A nanobody against an SMI1/KNR4 family protein

The target was an SMI1/KNR4 family protein from Actinomycetes, possibly a single domain of it.

Target sequence: MTTPNTDPAARIREIFAGAVSDGLRADSVRGASDAEIDGWAAEQGARAVPEAVREVLRLIGRDHGLWLAGSSLGVGAVQRDAKNHLLATLTTMNDPLEDPEGALVLVEHQSYTFHVVDGAKTDLPDPPVWLVTEGEGAEEQWESVSSWFRAITPDVARYRERLEVMQELGRRRIPDWAQYIEPR

Its site combined strands and loops, hydrophobic in places and acidic in others, with a neighbouring helix carrying arginines. The binder was a nanobody that reached this surface through its three variable loops, CDR1, CDR2 and CDR3.

Starting binder: QVQLQESGGGLVQAGGSLRLSCAASGNIISNKPVGWYRQAPGKEREFVASISALGSTYYADSVKGRFTISRDNAKNTVYLQMNSLKPEDTAVYYCAVPRRYVGGFEEEYYYWGQGTQVTVSS

Numbering runs sequentially along each chain, without an antibody scheme. Every structure and effect here came from comparing computed predictions, and nothing was measured. Each step made one edit to the best design so far, called the reference.

Step 1. Binder Ser52 in CDR2, which grazed target Glu134, was changed to Gly. The predicted verdict on binding was no change. Glycine kept the same faint contact, suggesting that the serine hydroxyl contributed little. The starting design remained the reference.

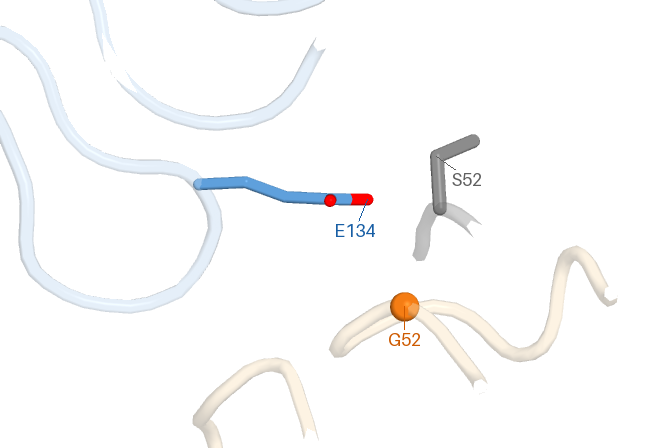
Ser52 to Gly beside target Glu134, with the old side chain in gray, the new in orange and target residues in blue. Here and below, any dashes link polar atoms that lie close in one sampled model; only those that persist from model to model count as bonds in the text.

Step 2. Binder Tyr58 in CDR2, hydrogen-bonded to target Ser111, became Val. The variant was predicted to bind about as tightly as the reference and was not kept. It could not be placed with confidence, so this was only weak evidence that the hydrogen bond was dispensable.

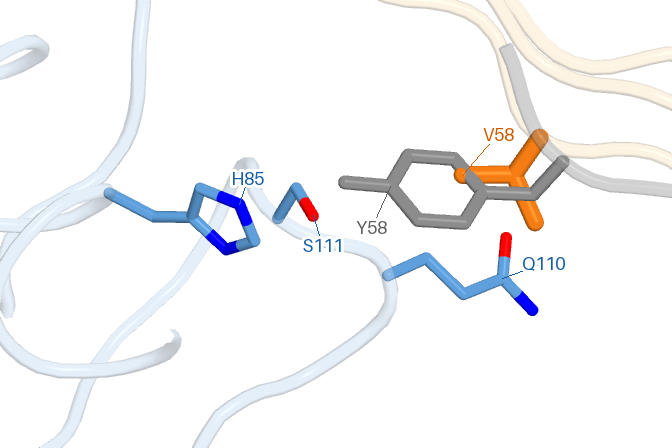
Tyr58 to Val, with target His85, Gln110 and Ser111.

Step 3. Binder Arg100 in CDR3 became Asn. The arginine had rested on target Leu131, formed a salt bridge with Glu139 and hydrogen-bonded to Gln141. Predicted binding stayed put, as did the reference. Asparagine still lay against Leu131 and found a hydrogen bond to target Thr133, which may have offset the lost polar contacts.

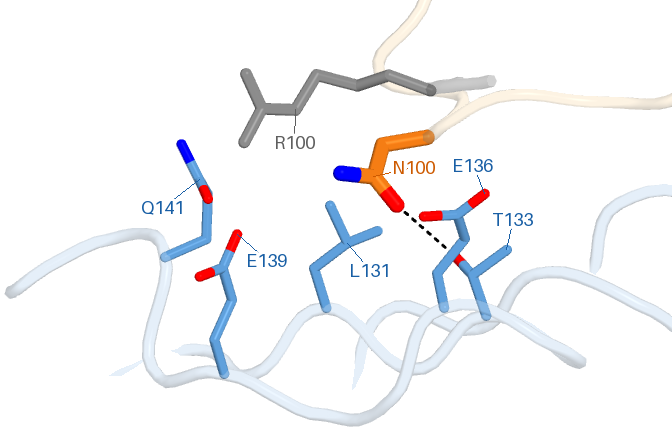
Arg100 to Asn, with target Leu131, Thr133, Glu139 and Gln141.

Step 4. Binder Tyr101 in CDR3 became Phe. The tyrosine had packed against target Leu68 and His109, with its backbone hydrogen-bonded to His115. According to the prediction, the edit likely enhanced binding, and it entered the reference. Phenylalanine kept those contacts and added packing against target Ser71, Thr113 and His115. Burying a hydroxyl without a partner is costly, so removing it probably let the ring settle more snugly.

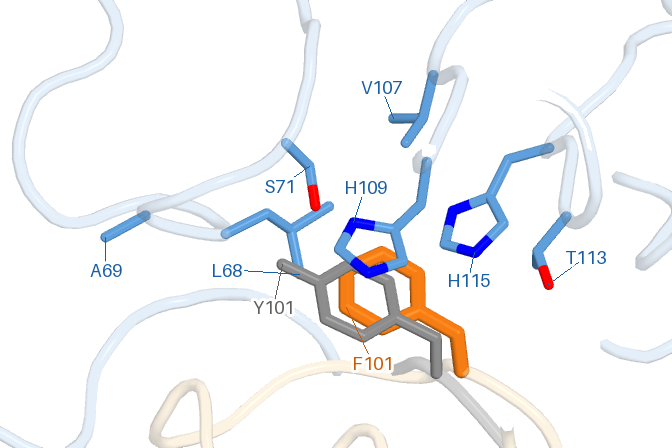
Tyr101 to Phe, with target Leu68, Ser71, His109, Thr113 and His115.

Step 5. Binder Leu54 in CDR2, in faint contact with target Glu134, became Arg. The modelled complex seemed just as tightly bound, and leucine stayed. Arginine formed a salt bridge with Glu134 and leaned on target Thr92. Pairing charges means stripping water from both, which may have cancelled the gain.

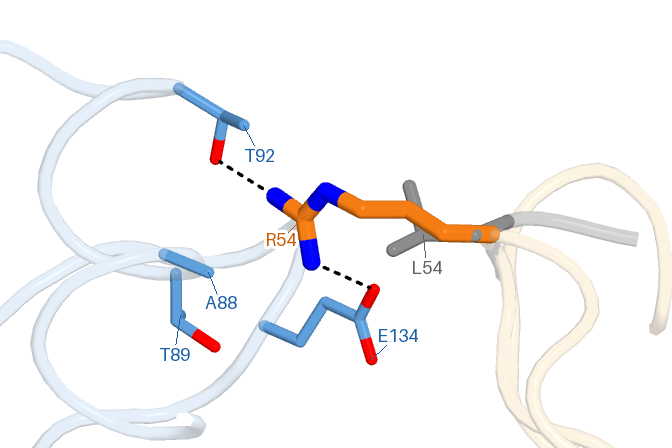
Leu54 to Arg, with target Thr92 and Glu134.

Step 6. Binder Lys32 in CDR1, which lay against target Gly135 and formed a salt bridge with Glu136, became Ser. The resulting complex was predicted to be looser than the reference and was dropped. Its pose was uncertain, but a short, neutral serine presumably could not replace a long, positive side chain at this acidic edge.

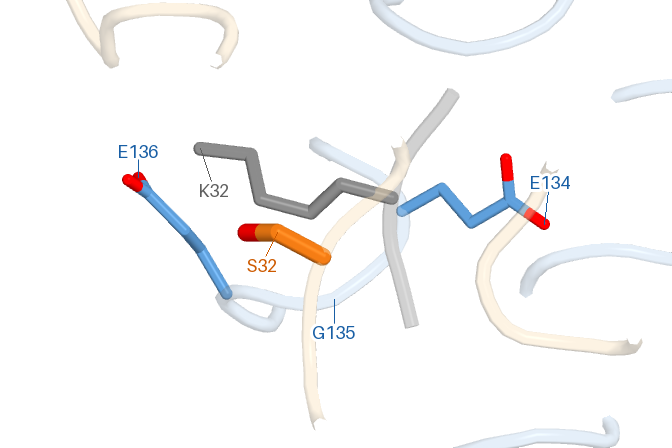
Lys32 to Ser, with target Glu134, Gly135 and Glu136.

Step 7. Binder Ile28 in CDR1, which had no lasting contact with the target, became His. The computed verdict was steady binding, and the reference stood. Histidine made no lasting contact either, as would be expected outside the interface.

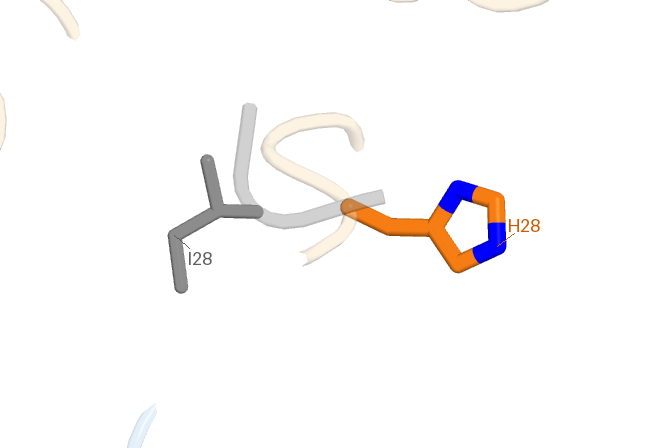
Ile28 to His, with the old binder laid onto the new pose and no target residue near enough to draw.

Step 8. Binder Asn31 in CDR1, which brushed target Glu134 and Gly135, became Ile. This variant was expected to bind as tightly as the reference and was not adopted. Isoleucine brushed the same pair, apparently finding no hydrophobic surface to cover.

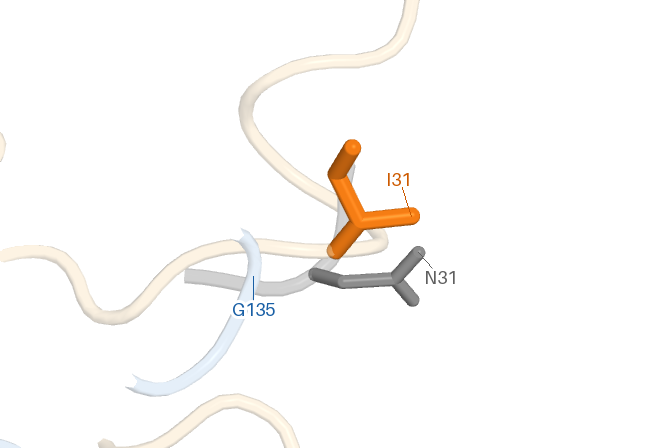
Asn31 to Ile, beside target Gly135.

Step 9. Binder Glu106 in CDR3, only lightly touching target Ala69 and Gly70, became Asp. Predicted binding fell sharply, and the edit was discarded. No reliable pose emerged, and the faint original contacts did not explain so large a loss. One possibility is that holding the charge closer to the backbone disturbed the shape of the loop.

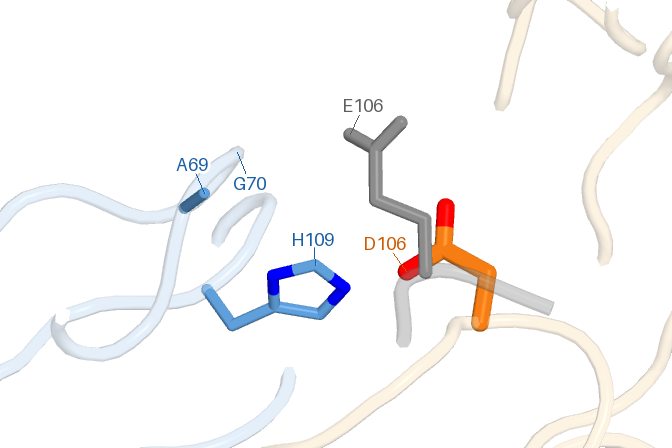
Glu106 to Asp, with target Ala69, Gly70 and His109.

Step 10. Binder Ser56 in CDR2, with no consistent target contact, became Tyr. From what the model said, this likely enhanced binding a great deal, and the variant became the reference. Tyrosine packed against target His85 and Ser111, while binder Ser52 also came to rest on Ser111. The large ring probably filled a space that serine could not span.

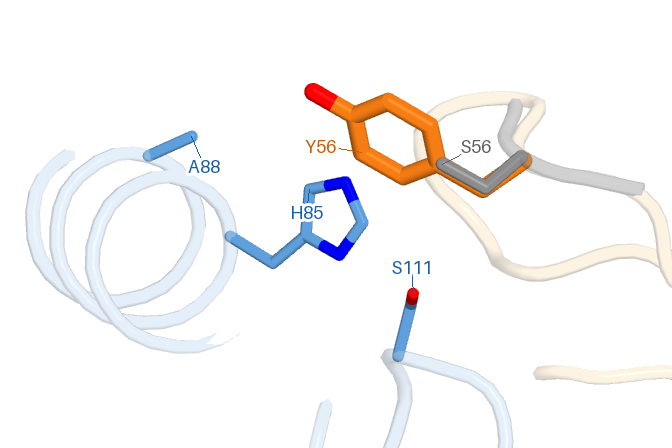
Ser56 to Tyr, with the old binder laid onto the new pose and target His85, Ala88 and Ser111 drawn.

Step 11. Binder Tyr56, lying against target His85 and Ser111, was then changed to Arg. The predicted complex seemed more loosely bound, so tyrosine stayed. Arginine still reached His85 and hydrogen-bonded to Ser111, but binder Ser52 lost its packing and binder Leu54 lost a backbone hydrogen bond to target Glu134. Reach alone appeared insufficient, and a flat ring may have seated CDR2 better than a flexible, charged chain.

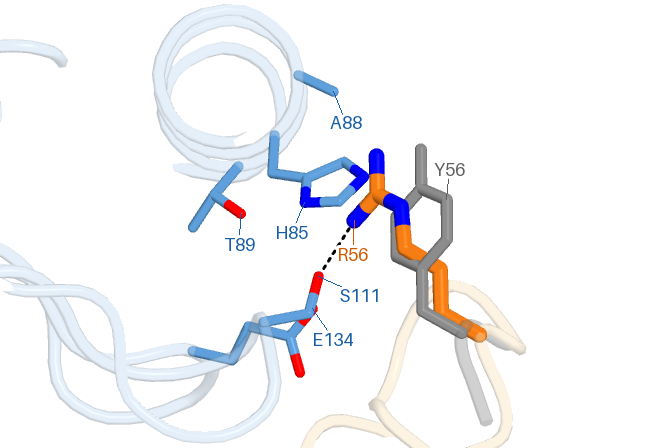
Tyr56 to Arg, with target His85, Ser111 and Glu134.

Step 12. Binder Gly104 in CDR3, which skimmed target Tyr159, became Asn. The modelled complex was likely tighter than the reference, and the edit was carried forward. Asparagine touched target Leu66, Leu68 and Tyr159 only lightly. Elsewhere, binder Tyr110 gained packing and a hydrogen bond with target Glu136, while contacts including the salt bridge from binder Glu108 to target Arg158 disappeared. The benefit may have come from a shift in CDR3, though these contacts did not settle the cause.

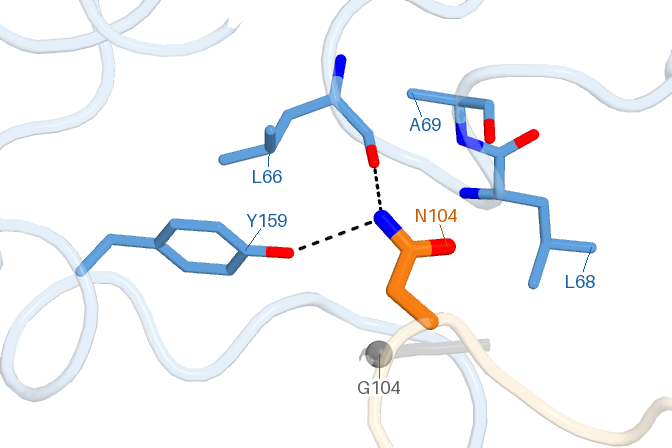
Gly104 to Asn, with target Leu66, Leu68 and Tyr159.

Step 13. Binder Pro33 in CDR1, packed against target Tyr112, became Gln. The predicted verdict was weaker binding, and proline stayed. Glutamine kept the Tyr112 contact and added a hydrogen bond to target Gln110. However, binder Lys32 lost its hydrogen bond to the backbone of target Gly135, and binder Tyr110 let go of target Glu136. Proline's rigidity may have held these nearby contacts in place.

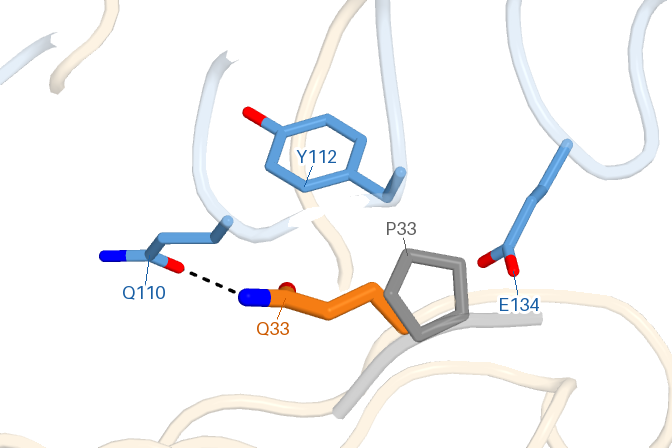
Pro33 to Gln, with target Gln110, Tyr112 and Glu134.

Step 14. Binder Asn31, still brushing target Glu134 and Gly135, was changed to Ile on the current reference. The variant was predicted to bind less tightly and was set aside. Isoleucine's own contacts remained faint, but the same Lys32 and Tyr110 contacts vanished as in step 13. The edit had been neutral in step 8, so its cost probably depended on an arrangement that had formed since then.

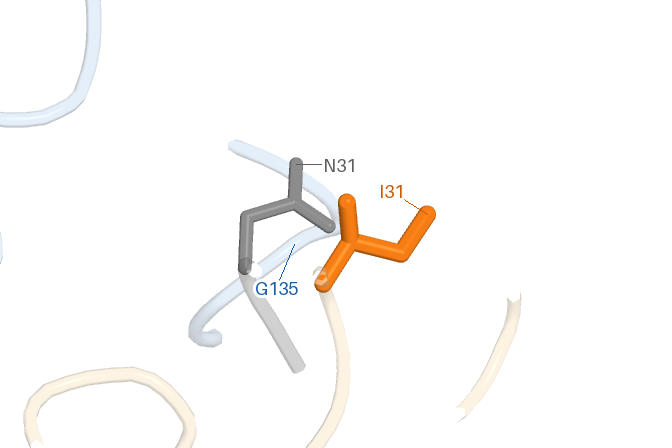
Asn31 to Ile on the later reference, beside target Gly135.

Step 15. Binder Pro98 in CDR3, resting on target Tyr112, became Leu. Computed binding held level, and the reference was unchanged. Leucine rested on the same ring, suggesting that either nonpolar side chain could serve here.

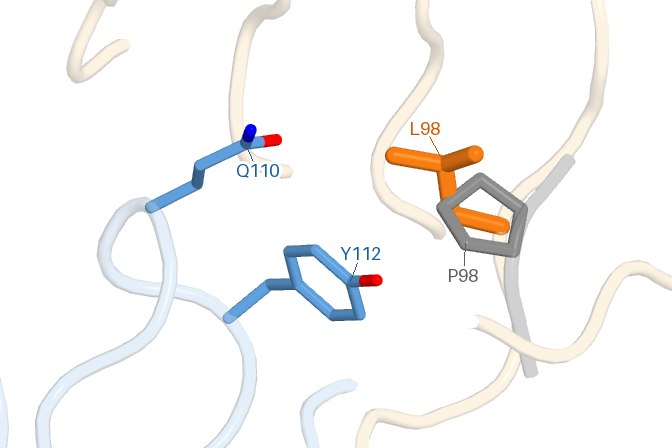
Pro98 to Leu, with target Gln110 and Tyr112.

Step 16. Binder Ser52 in CDR2, now in light contact with target Gln110, Ser111 and Glu134, became Thr. The prediction was that this likely diminished binding, and serine stayed. Threonine packed against Ser111, but binder Arg100 lost its packing on target Leu131 amid other shifts. Since glycine had been tolerated earlier, the extra methyl group may have crowded a position suited to small residues.

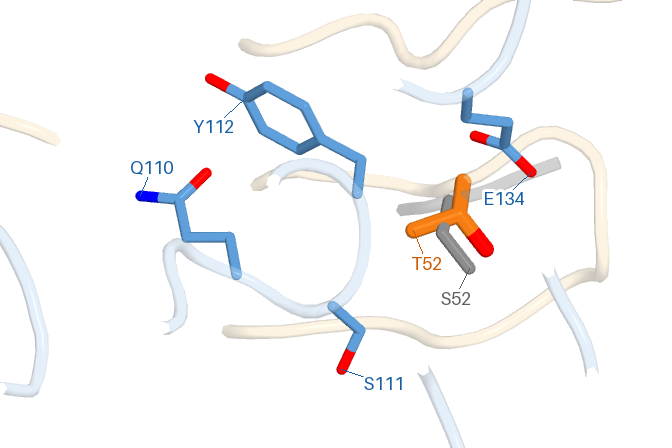
Ser52 to Thr, with target Gln110, Ser111, Tyr112 and Glu134.

The best design overall was the reference from step 12, carrying Tyr101 to Phe, Ser56 to Tyr and Gly104 to Asn. It was predicted to bind far better than the start, with a confidently modelled interface.

Final binder: QVQLQESGGGLVQAGGSLRLSCAASGNIISNKPVGWYRQAPGKEREFVASISALGYTYYADSVKGRFTISRDNAKNTVYLQMNSLKPEDTAVYYCAVPRRFVGNFEEEYYYWGQGTQVTVSS

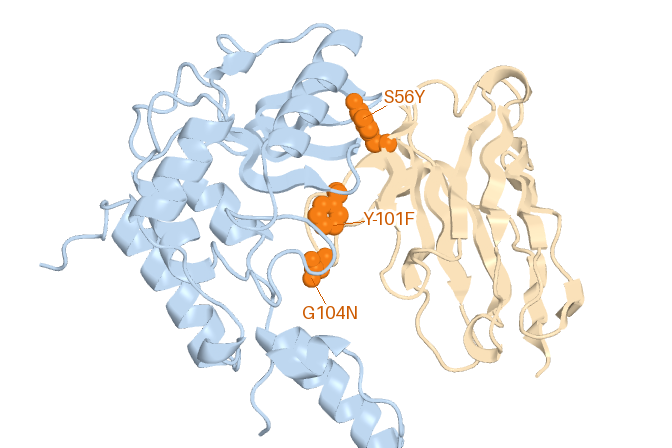
The whole final complex, with the target in pale blue, the binder in pale orange and the side chains that differ from the start as orange spheres.

So what did this target want from a binder? Above all, the predictions favored well-fitted aromatic rings: Phe at binder position 101, among target Leu68, Ser71, His109 and Thr113, and Tyr at 56, against target His85 and Ser111. Binder Val102 on target Leu131 and Trp142, and binder Phe105 on target Arg158 and Tyr159, added packing, though neither was varied. Along the target's acidic edge, from Glu134 to Glu139, the modelled interface used binder Lys32, Arg99, Arg100 and Tyr110, together with the backbone of Ala53 and Leu54.

Elsewhere in the binder, the predictions favored Asn at 31 and 104, Pro at 33, a small residue at 52, a nonpolar one at 98 and Glu at 106. They argued against shortening Lys32 or Glu106, with uncertain poses in both cases, and against enlarging Ser52 or exchanging the ring at 56 for arginine. A new salt bridge or hydrogen bond did not by itself raise predicted affinity, particularly when neighbouring contacts were lost along the way.